Student: The target is the bacterial ascorbate-specific PTS system EIIA component: MLLQDILDNHLTSYHTSFSTWQEAIQGCGETLIQEGFIDERYVEAIIQCVTEYGPYIVLVKDVAMPHSTLGAEGVYKTGIGFMKVETPVVFDEHDREKDARLFFTLAAVNSDQHLENMMQLSELLMNEEIVRDLLEVQNDDDLRKVIEKYN

The starting nanobody, numbered sequentially along its chain, is: QVQLVESGGGLVQAGGSLRLSCAASGRTSVLNAMGWFRQAPGKEREFVAAIRLRGGSTYYADSVKGRFTISRDNAKNTVYLQMNSLKPEDTAVYYCAASLLSSVLTLEQFYDYWGQGTQVTVSS

Tutor: All structures here, and all verdicts on binding, are computed rather than measured.

Student: The first candidate changes F to L at position 110 and D to K at position 112, both in the nanobody's CDR3. What happens?

Tutor: The pair is predicted to be severely damaging. In the starting design, F110 rests against the target's Y53, Y56 and T69, and D112 against its L115. The candidate has no reliable placement on the target, so its contacts cannot be read. Losing an aromatic ring or reversing a charge could each matter. The start remains the working design.

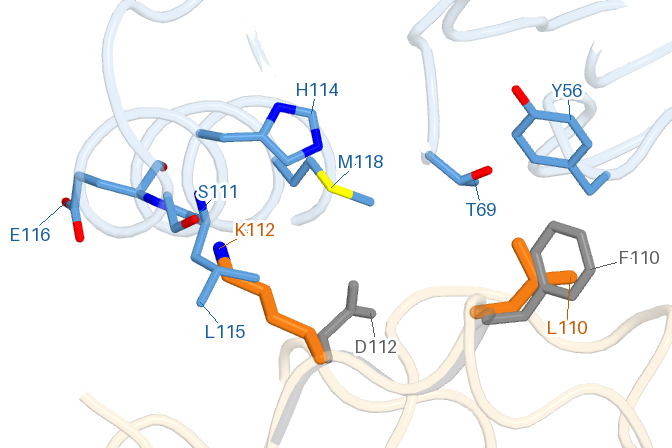
F110L and D112K laid onto the starting pose near target Y56, T69 and L115, with old side chains gray, new ones orange and target residues blue. Dashes in these pictures mark polar contacts in a single prediction; the text goes by what most predictions agree on, which may be fewer bonds.

Student: What about V to P at position 30, in CDR1?

Tutor: The calculation favors it. V30 lies against the target's M119 and E123, and proline keeps both while adding S122. Its compact ring may fit this helix more closely, and may also stiffen the loop. P30 enters the working design.

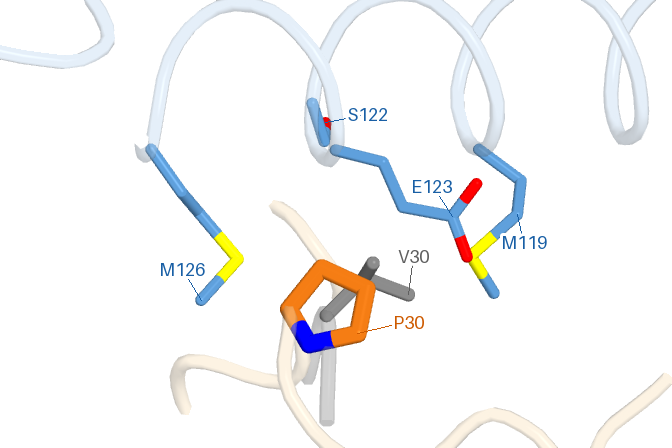
V30P beside target M119, S122, E123 and M126.

Student: And V to P at position 104, in CDR3?

Tutor: That ranks better and is carried forward. Valine only grazes the target's Y53 and Y56, whereas proline settles against Y56. Proline rings often sit well against aromatic side chains, which could explain the gain.

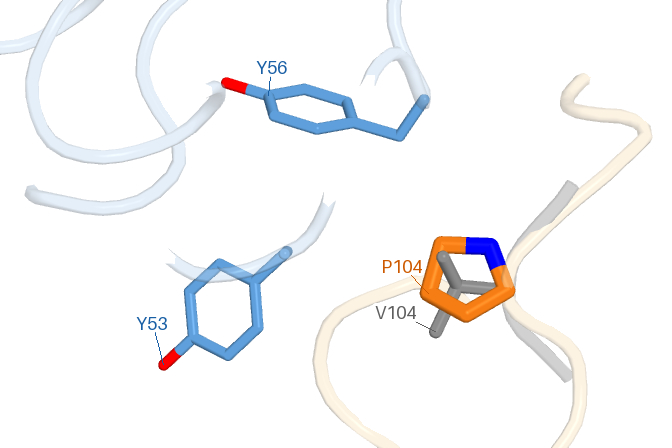
V104P with target Y53 and Y56.

Student: How does S to V at position 29, in CDR1, fare?

Tutor: The predicted effect is strongly negative. S29 sits against the target's M126, but valine leaves it and merely brushes M119, S122 and E123. The nanobody's P30 loses its hold on those same residues, and a new contact between its L101 and target L59 does not compensate. The branched side chain seems to dislodge CDR1, so serine stays.

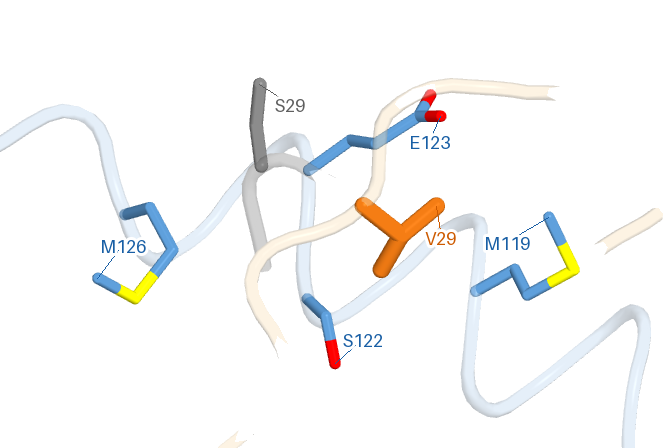
S29V near target M119, S122, E123 and M126.

Student: What does R to S at position 52, in CDR2, do?

Tutor: It is predicted to be tolerated, ranking about level with the working design. Neither residue makes a lasting contact with the target, which probably explains why removing a long, charged side chain matters so little. The edit is not kept.

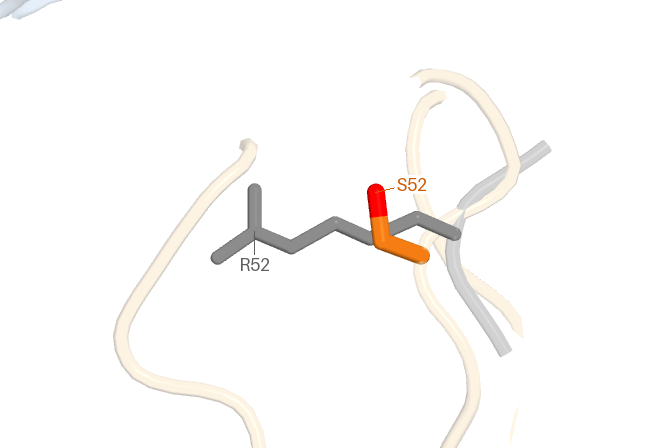
R52S, with no target residue close enough to be drawn.

Student: Next is D to H at position 112.

Tutor: This is predicted to be advantageous. Aspartate touches the target's L115, while histidine reaches both L115 and M118. A largely uncharged ring plausibly suits these nonpolar side chains better than a carboxylate, which prefers to stay in water. The working design takes H112.

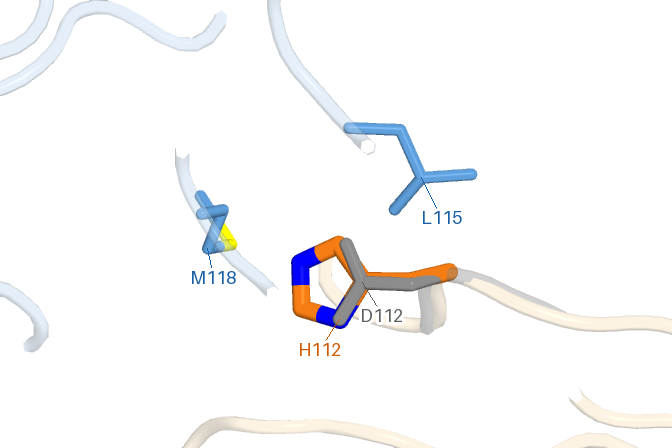
D112H beside target L115 and M118.

Student: What about S to I at position 29?

Tutor: It ranks far worse and is dropped. Isoleucine trades serine's contact with target M126 for one with M119. Meanwhile the nanobody's P30 loses M119 and E123, and its L100 loses M119. As with valine, extra bulk appears to cost the neighbors their packing.

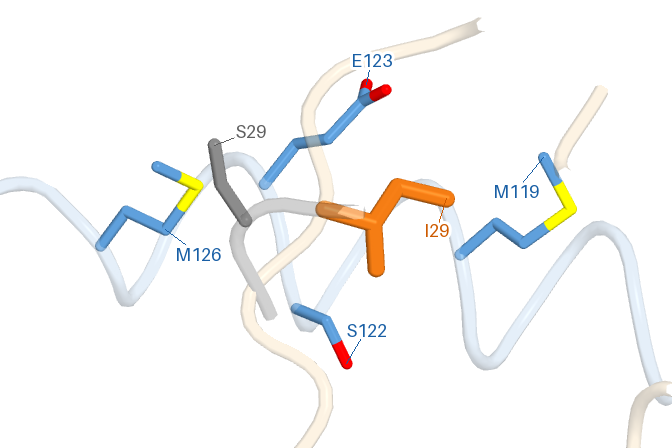
S29I near target M119, S122, E123 and M126.

Student: Now two together: S to A at position 29, and T to D at position 106 in CDR3?

Tutor: The pair is favored by the calculation, and both join the working design. Alanine keeps serine's contact with target M126, and a small methyl group is a reasonable partner for methionine. Position 106 has no persistent target contact as either threonine or aspartate. With the contacts unchanged and the edits arriving together, neither can be given the credit.

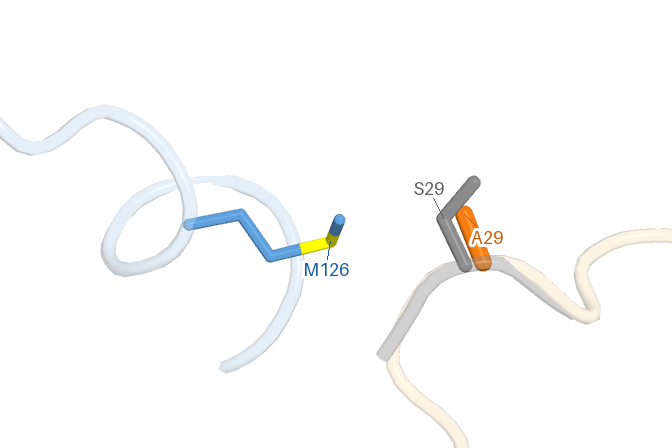
S29A beside target M126.

Student: How about H to Y at position 112?

Tutor: The calculation strongly disfavors it, so histidine stays. Tyrosine touches the target's L115 and M118 just as histidine does, so the contacts do not explain the drop. The larger ring may fit less comfortably, but that is a guess.

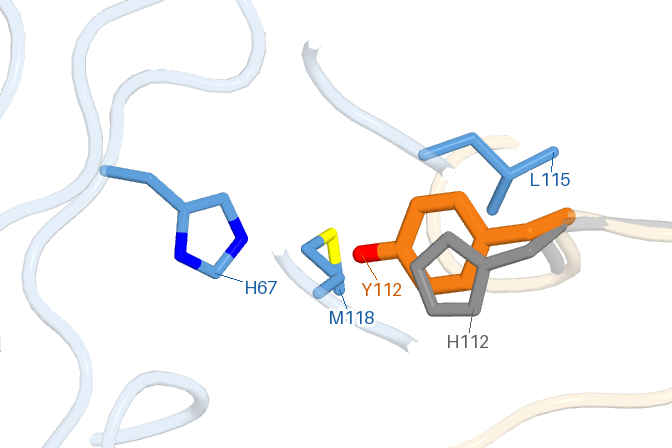
H112Y with target H67, L115 and M118.

Student: And L to Y at position 107, in CDR3?

Tutor: The predicted effect is roughly neutral. Both side chains lean on the target's Y53, and the nanobody's Q109 picks up a contact with target T69 to no evident benefit. Either an aliphatic or an aromatic surface seems to serve here. The working design keeps leucine.

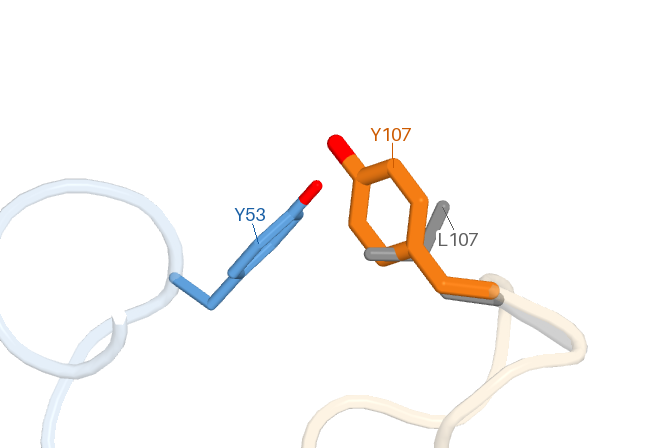
L107Y beside target Y53.

Student: What follows from L to E at position 101 with L to R at position 107, both in CDR3?

Tutor: Together they are predicted to be highly damaging, and neither is kept. L101 lies against the target's H67, while glutamate hydrogen-bonds to H67 and touches M118. Arginine at 107 retains only a glancing contact with target Y53. The nanobody's S102 also gains a hydrogen bond to target K98. The new bonds may not repay the cost of replacing nonpolar packing with charged groups, though the blame cannot be divided between the edits.

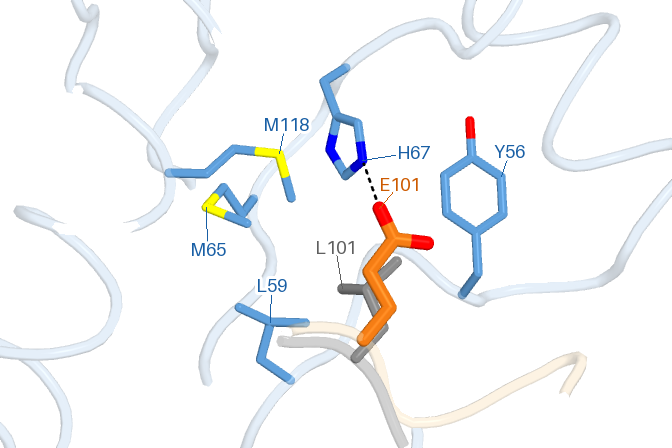
L101E among target Y56, L59, M65, H67 and M118.

Student: What about A to L at position 29?

Tutor: That ranks much worse, and alanine remains. Leucine gives up the target's M126 for M119 and E123, and the nanobody's P30 loses M119. Valine, isoleucine and leucine all abandon M126 and disturb P30, which suggests that this position needs to be small.

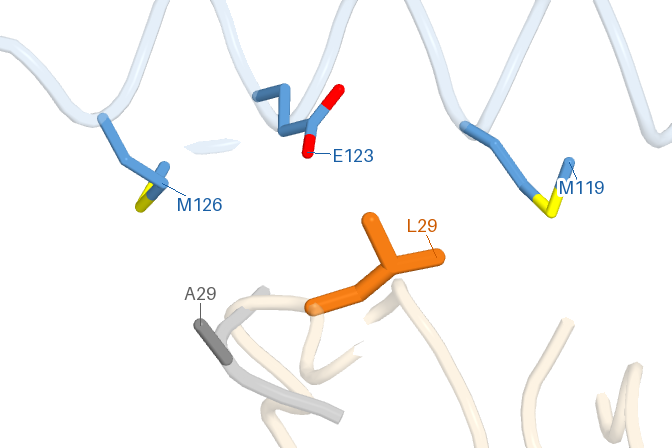
A29L near target M119, E123 and M126.

Student: And P to I at position 30?

Tutor: The predicted effect is negative. In the working design, proline touches the target's M119, S122, E123 and M126, and isoleucine keeps all but M126. The nanobody's R27 also loses its salt bridge to target E116, and its L100 loses M119. Proline outranks both valine and isoleucine, perhaps because it holds the loop in a shape that serves its neighbors. It stays.

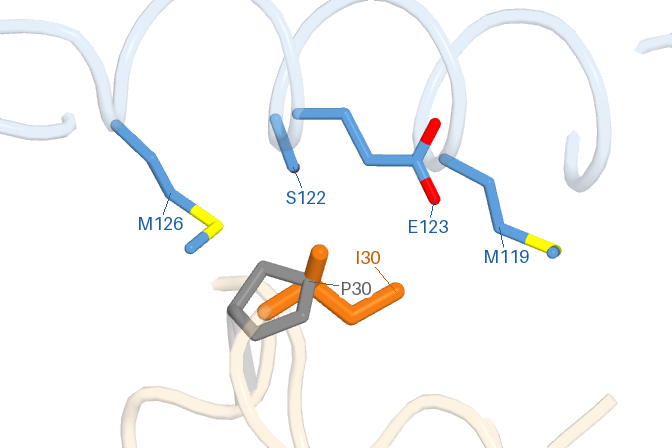
P30I with target M119, S122, E123 and M126.

Student: How does R to N at position 54, in CDR2, turn out?

Tutor: It is disfavored by the calculation and left behind. Neither residue engages the target consistently, and the only new contact is a hydrogen bond from the nanobody's Q1 to target E116. The contacts leave this result unexplained.

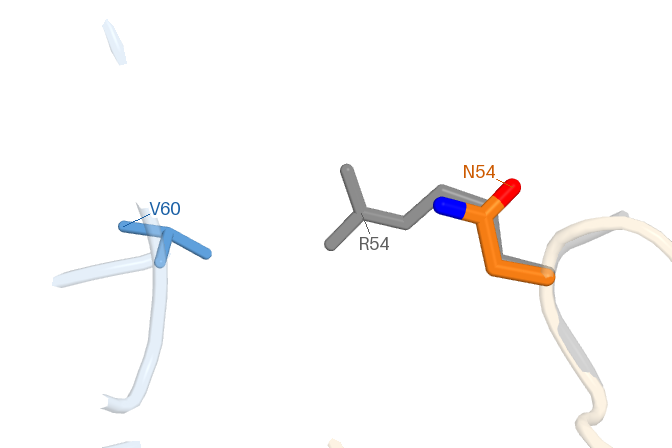
R54N near target V60.

Student: What about F to E at position 110?

Tutor: This is predicted to be very damaging. Glutamate keeps phenylalanine's contacts with target Y56 and T69 and hydrogen-bonds to H67, but loses Y53. The nanobody's Q109 loses its hydrogen bond to Y53 as well, although it gains a contact with T69, and S102 bonds to the backbone of target L59. An aromatic ring probably suits this tyrosine-lined patch far better than a charge does. F110 is retained.

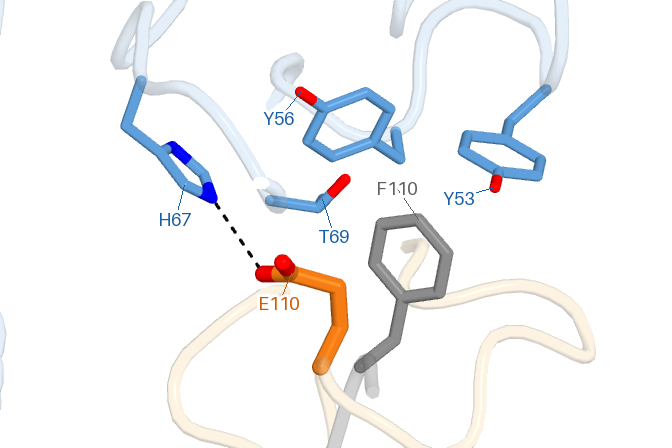
F110E among target Y53, Y56, H67 and T69.

Student: Next is Y to N at position 113, in CDR3.

Tutor: It ranks worse, so tyrosine stays. Y113 covers the target's L115 and M119, whereas asparagine only skims L115, and the nanobody's H112 loses L115 too. A short polar side chain seems unable to replace the ring on this nonpolar surface.

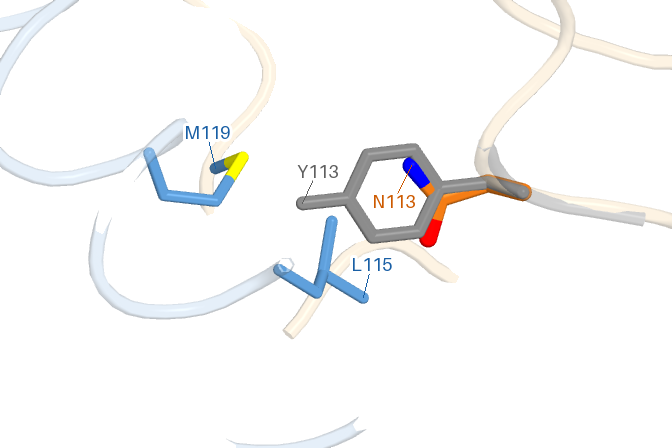
Y113N beside target L115 and M119.

Student: And L to I at position 100, in CDR3, together with H to N at position 112?

Tutor: The calculation heavily disfavors the pair, and both are discarded. Isoleucine keeps leucine's contacts with target M118 and M119. Asparagine keeps histidine's contact with L115 but loses M118, and the nanobody's P30 slips off target M126. The missing ring at 112 or the altered branching at 100 could be responsible, and this candidate cannot separate them.

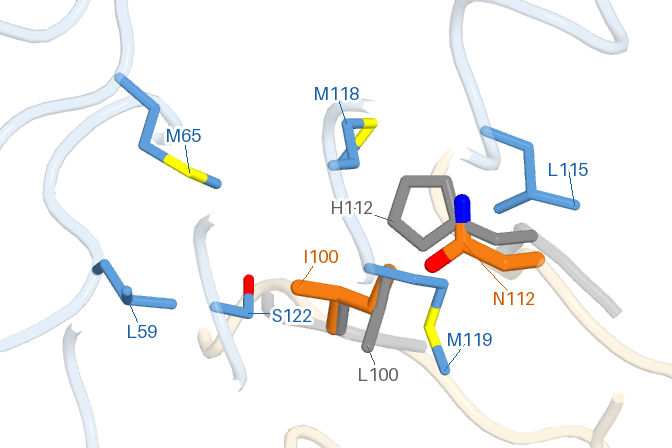
L100I and H112N near target L115, M118, M119 and S122.

Student: What does Y to E at position 113 do?

Tutor: Its predicted effect is negative, and it is not adopted. Glutamate loses tyrosine's contact with target M119 and hardly reaches L115, while the nanobody's H112 again loses L115. A neutral and a charged replacement give the same pattern, which points to the loss of the ring as the likely cause.

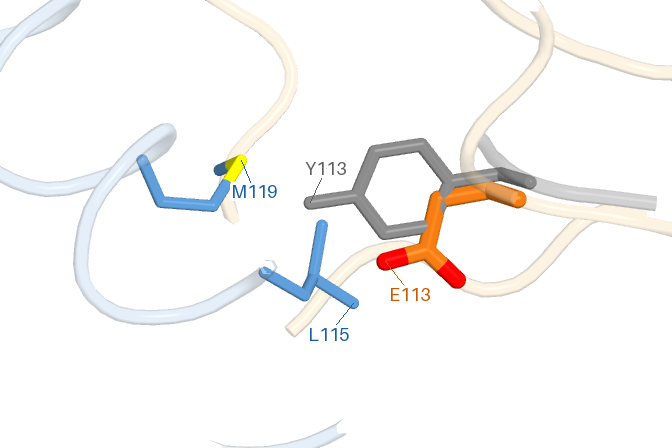
Y113E beside target L115 and M119.

Student: Which design comes out best overall?

Tutor: The one with S to A at position 29, V to P at positions 30 and 104, T to D at position 106, and D to H at position 112. It ranks far better than the start, and its interface is predicted with confidence.

Its sequence is: QVQLVESGGGLVQAGGSLRLSCAASGRTAPLNAMGWFRQAPGKEREFVAAIRLRGGSTYYADSVKGRFTISRDNAKNTVYLQMNSLKPEDTAVYYCAASLLSSPLDLEQFYHYWGQGTQVTVSS

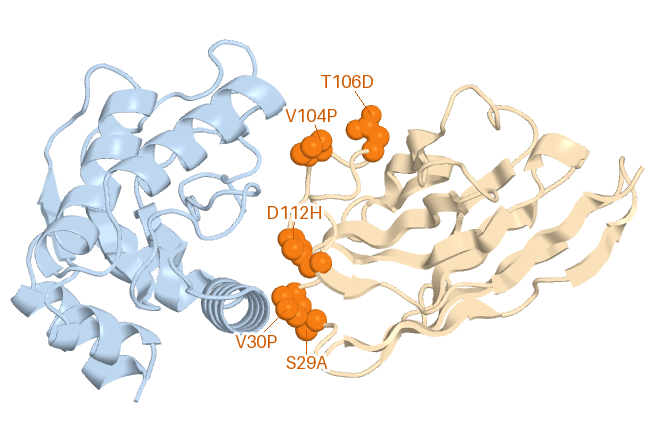
The whole final complex, with the target pale blue, the nanobody pale orange and side chains that differ from the start as orange spheres.

Student: So what does this target want from a binder?

Tutor: The predictions favor close, mostly nonpolar packing on two patches. One is the target's helix from L115 to M126. There the nanobody's R27 forms salt bridges with E116 and E123, a small residue at 29 meets M126, and proline at 30 lies along M119, S122, E123 and M126. Its L100, H112 and Y113 together cover L115, M118 and M119. Histidine is preferred to aspartate or tyrosine at 112, and an aromatic ring to asparagine or glutamate at 113.

The other patch is the target's Y53, Y56, H67 and T69. Here the favored design has phenylalanine at 110, leucine or tyrosine at 107, Q109 hydrogen-bonding to Y53, and L101 against H67. Proline is preferred to valine at 104, near Y56.

The predictions argue against bulk at 29, against replacing proline at 30 with a branched side chain, and against charging 101 and 107 together. They also favor keeping R54, for reasons the contacts do not show. At 110 and 113 they favor keeping the aromatic rings, even where, as at 110, a charged replacement brings new hydrogen bonds.